Reshaping a minibinder against a maleylpyruvate isomerase domain

The target was the maleylpyruvate isomerase N-terminal domain-containing protein from a Caldilineaceae bacterium.

Target sequence: MQTQFTALNDEIIAFVERCPDTLWRASCANDGRTVAVVAHHIASSHEPVLQLAQMVANAQPLPPLSHELFDAANAEHAQQAAHCTQAEVSALLREKGQTVVTALHQLTAEQLARTAHIAFVNATMRAQDVIEQILIGHARLHFANMQATSE

Starting binder: MTRLFLKLKKYASKISNKTIKKKFKKYLETPEFLEFAEKNDGVSDSEAENIFFFIKLFLKAFSS

Here is the predicted structure of the unmutated complex.
């Protein structure tokens, strides 16, 4: 999982650093946001999704986060990130990527096997499932949409 | 009103970013959170701090 995350995060960084301004400001495929906003959202999501996985891994009480909360937050994020640059997002991906890698290295097999109910998924998930399906899977989906915009 | 709710409200008052503070306080009043707080009123101070940090981190990730 560390190797998969690092490979994906490095691919996103490479794409962002090579992204011309016309593509950067274009409407992202299958998304109502620009490529810039989607890329910033990937980078900004690393730490909160990591924290979710860590709370499950440590059997901590998990407050519910609803789709409504995410929808409202995503709309405000799009406005706040509207003018972000490739350099800013690349730097954020590197910083948050390192935070994720350091934290994932510390998780034991026992911790990864612990489960909790994840309200916005409406499912019971292992900490491992949160990392593979949300941390990695969510970022991969957004990145695929960014790549499709360049085609 | 639960002790967990009151602890988190106190922690939220100390948030420096006014937008995040407002969103945090609004979230604490949702029925979903109030139900959670009743079920988890016995959490330790350490667990309450982790709950605070988790909510704040999610709200911060989607605010500048």
């Amino acid at each position: 999982m560390q190797t998969q995350f690092t490979a994906l995060n490095d691919e996103i960084i490479a794409f962002v650093e090579r992204c011309p301004d016309t593509l950067w400001r274009a409407s992202c495929a299958n998304d109502g946001r620009t490529v810039a906003v989607v890329a910033h959202h990937i980078a900004s999501s690393h730490e909160p999704v990591l924290q979710l996985a860590q709370m499950v891994a440590n059997a901590q009480p998990l407050p519910p986060l609803s789709h409504e909360l995410f929808d409202a937050a995503n709309a405000e994020h799009a406005q706040q990130a509207a003018h972000c640059t490739q350099a800013e997002v690349s730097a954020l991906l590197r910083e948050k990527g390192q935070t994720v890698v350091t934290a994932l290295h510390q998780l034991t097999a026992e911790q990864l096997a612990r489960t909790a109910h994840i309200a916005f998924v409406n499912a019971t998930m292992r900490a491992q499932d949160v990392i593979e399906q949300i941390l990695i899977g969510h970022a991969r989906l957004h990145f695929a949409n960014m790549q499709a915009t360049s085609e | 009103m639960t002790r967990l709710f009151l602890k988190l409200k106190k922690y939220a008052s100390k948030i420096s970013n006014k937008t995040i503070k407002k969103k945090f306080k609004k979230y604490l009043e949702t029925p979903e959170f109030l139900e959670f707080a009743e079920k988890n009123d016995g959490v330790s101070d350490s667990e309450a701090e982790n709950i605070f940090f988790f909510i704040k981190l999610f709200l911060k990730a989607f605010s500048s």

All structures and binding outcomes here were computed predictions, and none came from an assay.

The first round made F36D/V43I in the starting binder, the initial parent. Its Phe36 lay along the target loop from Pro61 to Pro64, and its Val43 touched Pro61. Predicted binding of the mutant was greatly diminished. The model could not place it reliably on the target. A small, charged aspartate probably made a poor cover for that nonpolar loop, although Ile43 may have contributed.

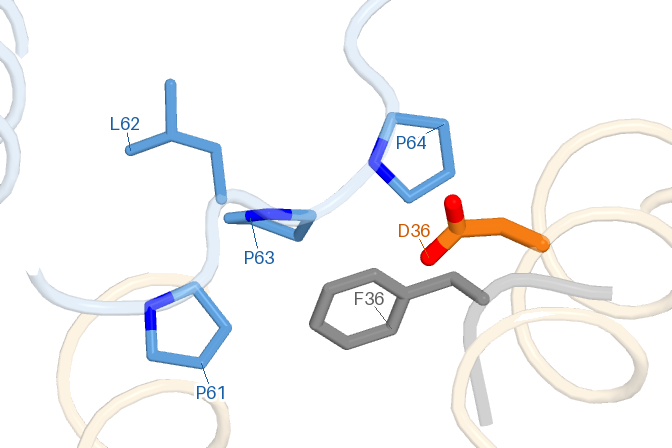
F36D beside target Pro61 to Pro64, with the old side chain gray, the new one orange and target residues blue. Here and below, any dashes link polar atoms that lie close in one sampled model; the discussion ignores those that don't recur across predictions.

Round two tried K25L/S64Q. Binder Lys25 had no consistent partner, and Ser64 only grazed target Gln80. With these replacements, the binder was predicted to bind about as before. Neither new residue made a lasting contact, which likely explained the indifference.

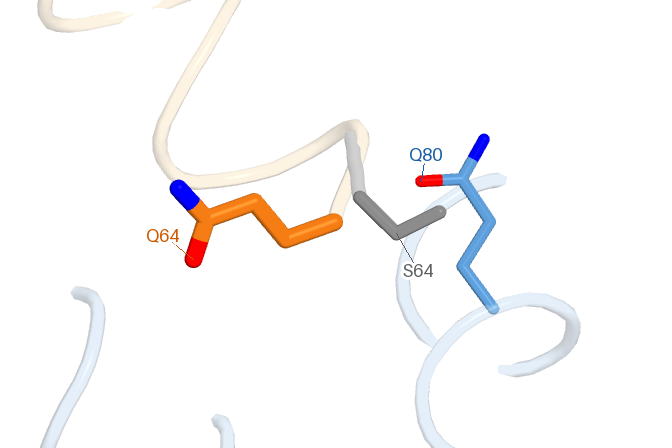
S64Q with target Gln80.

Next came S46K, at a serine in the binder's fourth helix that had no regular contact with the target. Basically, it left predicted binding where it was. The lysine found no partner either, and binder Phe62 stopped packing against target His77 at no apparent cost.

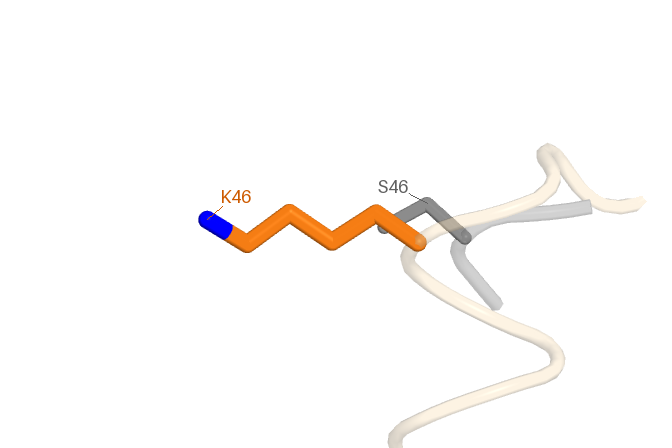
S46K, with no target residue near enough to draw.

Round four made E47Q, where the binder's glutamate rested against target Pro61. In the model, the binder appeared no better or worse at binding. Glutamine kept the contact, suggesting that it relied on the side chain's shape more than its charge.

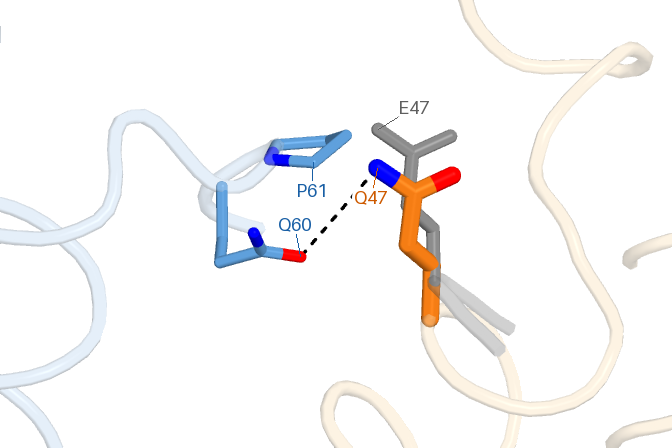
E47Q with target Gln60 and Pro61.

Round five combined E32M/F36I in the binder's third helix. Glu32 touched target Pro64, and Phe36 covered Pro61 to Pro64. Bearing both, the binder was predicted to bind far less strongly. It had no trustworthy docked position. Isoleucine is hydrophobic but lacks a flat ring to lay against prolines, so shape may have mattered, though the two replacements were not separated.

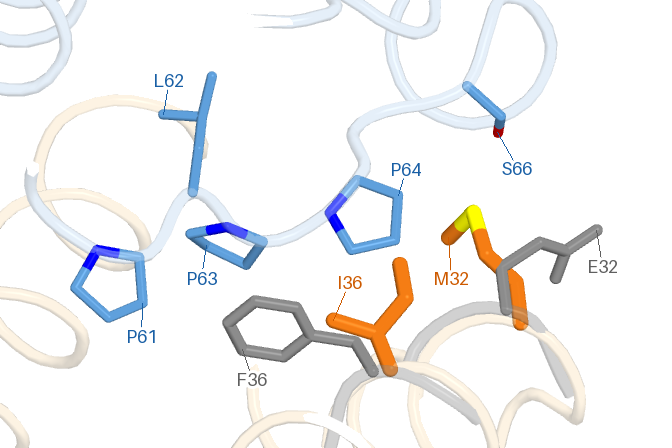
E32M/F36I laid onto the parent's pose, with target Pro61 to Pro64 and Ser66.

Round six tested I51F, at a fourth-helix isoleucine of the binder that packed against target Pro63. The mutant's predicted binding was diminished. Its placement was too uncertain to read contacts from, but the ring may have been a poor fit for the space isoleucine had filled.

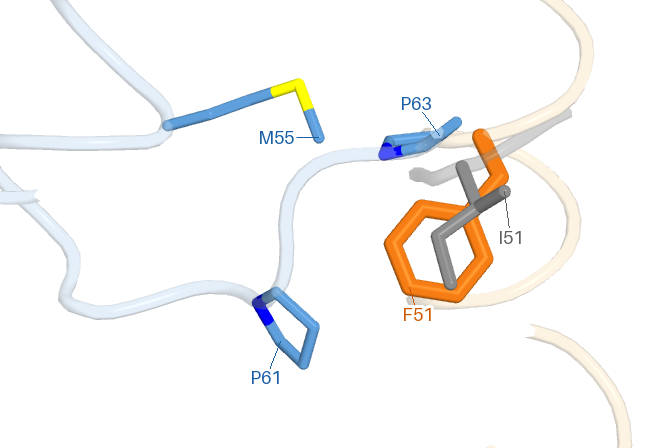
I51F with target Met55, Pro61 and Pro63.

Round seven made F54M. Binder Phe54 sat between the target's helical Gln51, Leu52 and Met55 and its loop residues Leu62, Pro63 and Leu65. The binder was now predicted to bind more readily, and it became the parent. Methionine kept these partners except Leu62. Elsewhere, binder Asn50 reached target Met55 and binder Ser63 hydrogen-bonded to target Asn74, while binder Tyr27 and Phe53 eased away from Leu65 and Gln51, respectively. A slimmer, nonaromatic side chain perhaps let the helix settle better.

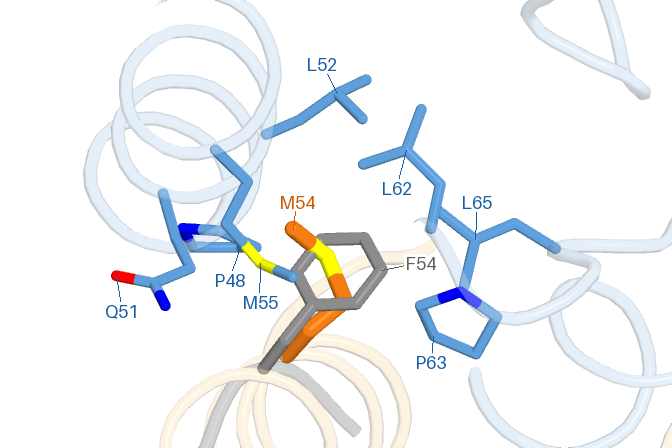
F54M among target Gln51, Leu52, Met55, Leu62, Pro63 and Leu65.

Round eight tried L59M, where the binder's leucine touched target Leu69. It pushed predicted binding neither up nor down, and was not kept. Methionine held the same contact, and binder Phe58 picked up target Leu52. Either nonpolar side chain seemed adequate here.

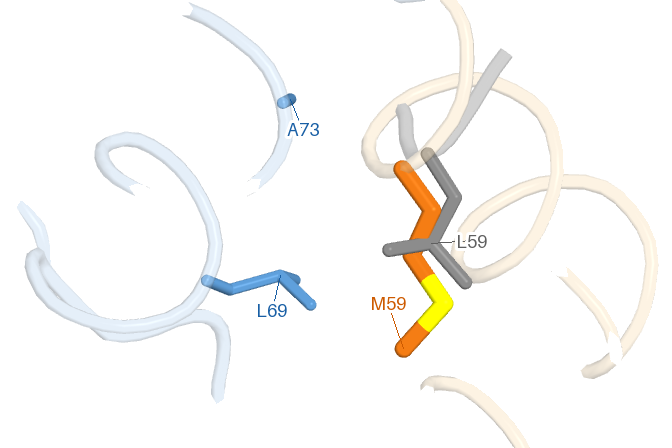
L59M with target Leu69 and Ala73.

Round nine made I51L, again replacing the binder's isoleucine against target Pro63. In the model, this left the binder worse at binding. Leucine kept Pro63 and added Met55, and binder Phe62 gained target Ala73. However, binder Glu47 lost Pro61, Asn50 lost Met55, and Lys23 lost its hydrogen bond to the backbone of target Ala72. Since phenylalanine had also fared worse, the site probably favored isoleucine's particular branching.

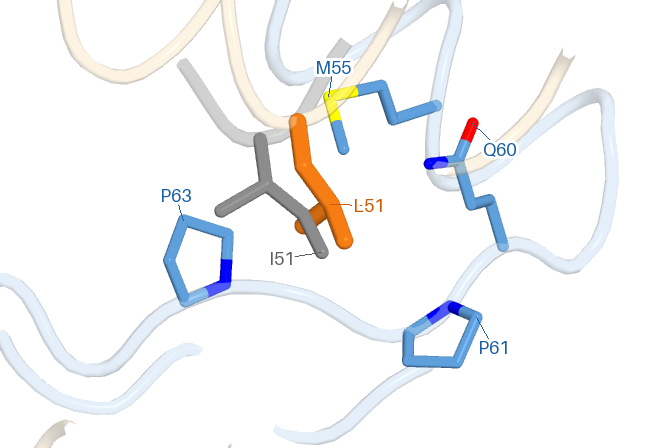
I51L with target Met55, Gln60, Pro61 and Pro63.

Round ten tested M54L. The binder's methionine touched target Gln51, Leu52, Met55, Pro63 and Leu65. Bearing leucine, the binder was predicted to bind more strongly, and it took over as parent. The position kept the same partners, while binder Phe33 gained target Pro63 and binder Phe58 gained Leu52 and Phe120. The hydrogen bond from binder Ser63 to target Asn74 disappeared. More compact than phenylalanine and less flexible than methionine, leucine may have seated its neighbors more snugly.

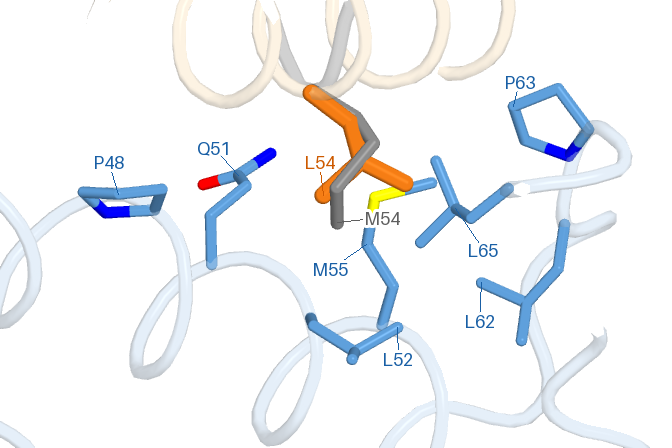
M54L among target Gln51, Leu52, Met55, Pro63 and Leu65.

Round eleven paired F36Y/F62I. Binder Phe36 still lined target Pro61 to Pro64, and Phe62, in the binder's tail, met His41 and Phe70. Predicted binding of this mutant fell steeply. Tyr36 lost Pro61, Ile62 shifted to target Ala73 and Asn74, and binder Phe33 and Phe58 lost Pro63 and Phe120, respectively. An added hydroxyl beside the nonpolar loop, the loss of a ring in the tail, or both could have been responsible.

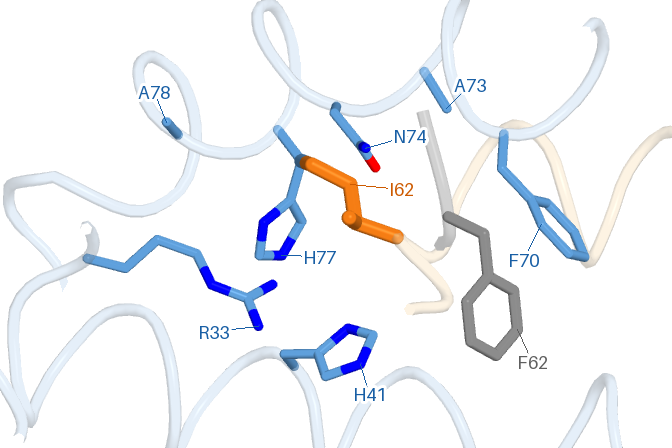
F62I with nearby target residues, including His41, Phe70, Ala73 and Asn74.

Round twelve made T19I/F53K. Binder Thr19, in the second helix, packed against target Asn74, while Phe53 only brushed Gln51. With this pair, the binder was predicted to bind more readily, and it became the parent. Ile19 only skimmed target Glu76, whereas Lys53 packed against Gln51. A long side chain with a charged tip may have suited that polar neighbor better than a ring, but neither replacement was tested alone.

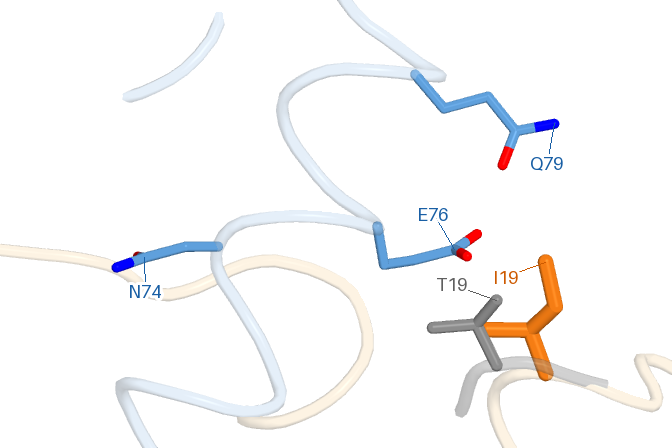
T19I with target Asn74, Glu76 and Gln79.

Round thirteen tried S16E/E32A. Binder Ser16 lay in a loop without a stable target contact, and Glu32 touched target Pro64. Basically, predicted binding did not move. Glu16 stayed unengaged and alanine still reached Pro64, so that contact seemed to need only the base of the side chain.

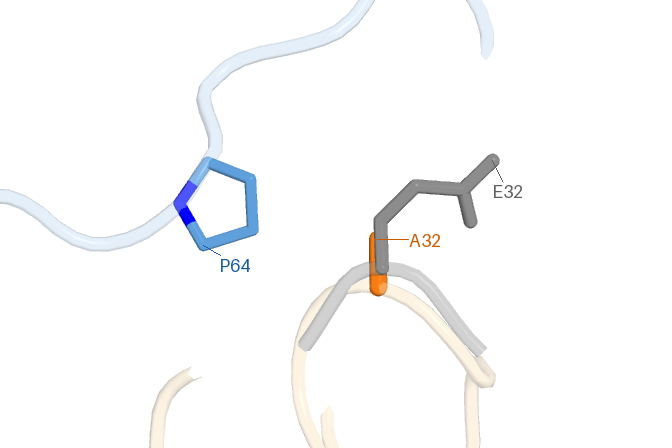
E32A with target Pro64.

Round fourteen made T2S, at a threonine near the binder's N-terminus with no persistent target contact. In the model, the binder appeared to bind about equally well. Serine made no lasting contact either, as might be expected of a small change away from the interface.

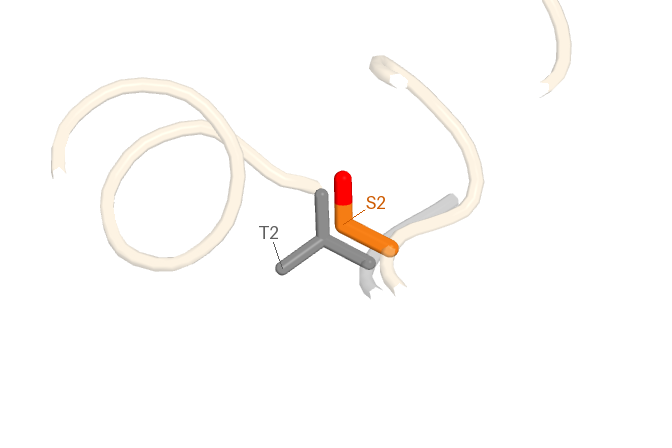
T2S, with no target residue within drawing range.

Round fifteen tested S64Q alone. The binder's terminal serine now lightly touched target Asn74. Bearing glutamine, the binder was predicted to bind with essentially unchanged strength. Gln64 packed against target His77, but a contact at a presumably mobile chain end may have been worth little.

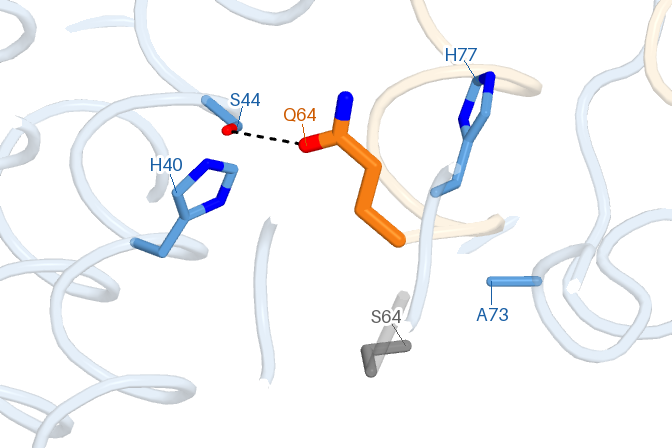
S64Q, with the parent laid onto the new pose, near target His40, Ser44, Ala73 and His77.

Round sixteen combined K53F/L59K. Binder Lys53 packed against target Gln51, and Leu59 against Leu69. The mutant's predicted binding was sharply diminished. The restored Phe53 only grazed Gln51, and Lys59 still met Leu69. Weaker packing at 53 and a charge beside a nonpolar residue were both plausible costs, and their shares could not be told apart.

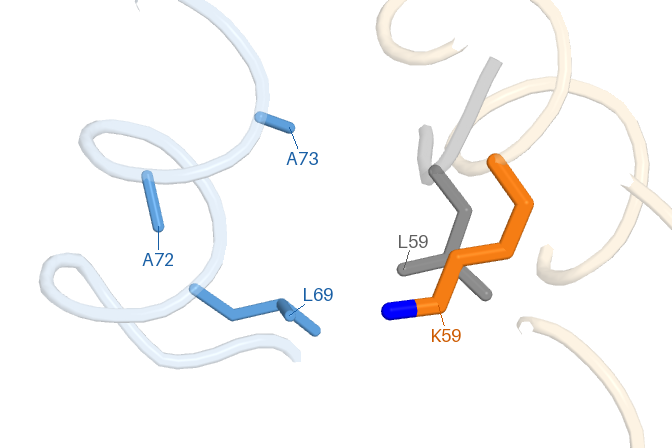
L59K with target Leu69, Ala72 and Ala73.

Round seventeen made E32A alone, replacing the binder glutamate beside target Pro64. The binder was predicted to bind much as before. Alanine again kept the contact. This tolerance hinted that F36I had been the costlier half of round five, although methionine at 32 was never tried separately.

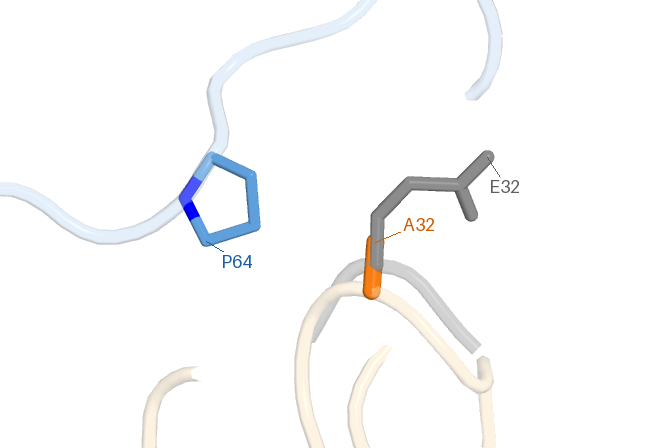
E32A beside target Pro64.

Round eighteen paired K53E/F58Y. Binder Lys53 touched target Gln51, and Phe58 nestled among Pro48, Leu52, Leu65 and Phe70. Together, the replacements pushed predicted binding downward. Glu53 still met Gln51, while Tyr58 kept Leu65 and Phe70 but traded Pro48 and Leu52 for Leu69. The hydroxyl may have displaced the ring from its nonpolar hollow, though the charge reversal at 53 could also have hurt.

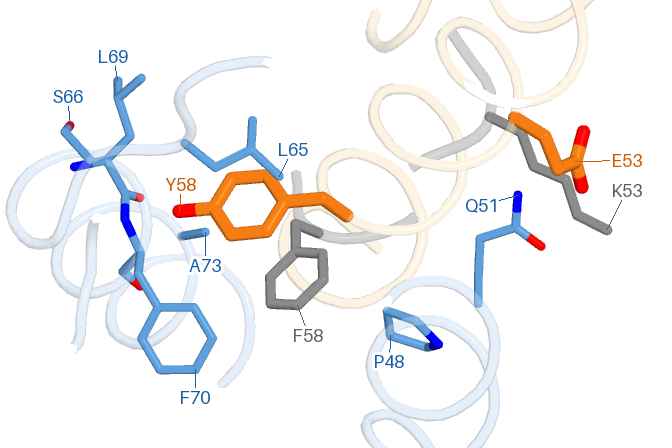
K53E/F58Y with surrounding target residues, including Pro48, Gln51, Leu65, Leu69 and Phe70.

The best design was the parent from round twelve, carrying T19I/F53K/F54L relative to the start. It was predicted to bind far better than the starting binder, with a confidently modelled interface.

Final binder: MTRLFLKLKKYASKISNKIIKKKFKKYLETPEFLEFAEKNDGVSDSEAENIFKLIKLFLKAFSS

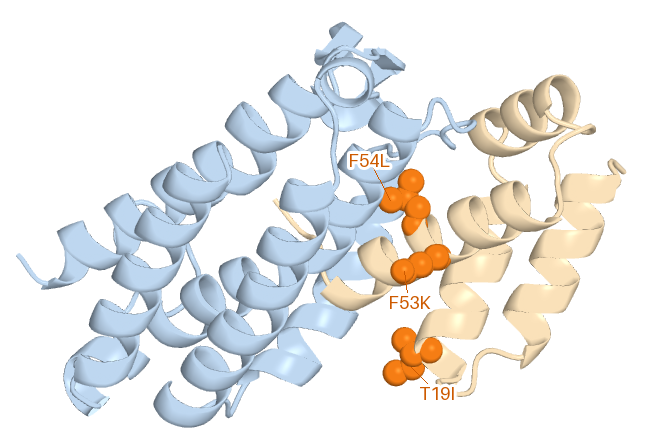
The final complex, with the target pale blue, the binder pale orange and side chains changed from the start as orange spheres.

The predictions favored a closely fitted, mostly nonpolar surface against the target's Pro61 to Leu65 loop and the helices flanking it. On the binder, the clearest preferences were leucine at 54, ahead of methionine and then phenylalanine, and isoleucine at 51 against target Pro63. They also favored keeping Phe36 along the prolines, Phe58 among Pro48, Leu52, Leu65 and Phe70, Phe62 near Phe70, and Lys53 beside Gln51 together with Ile19, though all that evidence came from paired replacements. Leucine or methionine served at 59.

The predictions argued against aromatics at 54 and against leucine or phenylalanine at 51. More tentatively, they disfavored any tested substitute for Phe36, tyrosine at 58, lysine at 59, isoleucine at 62, and phenylalanine or glutamate at 53. Alanine at 32, glutamine at 47 and the replacements tried at binder positions 2, 16, 25, 46 and 64 made little predicted difference.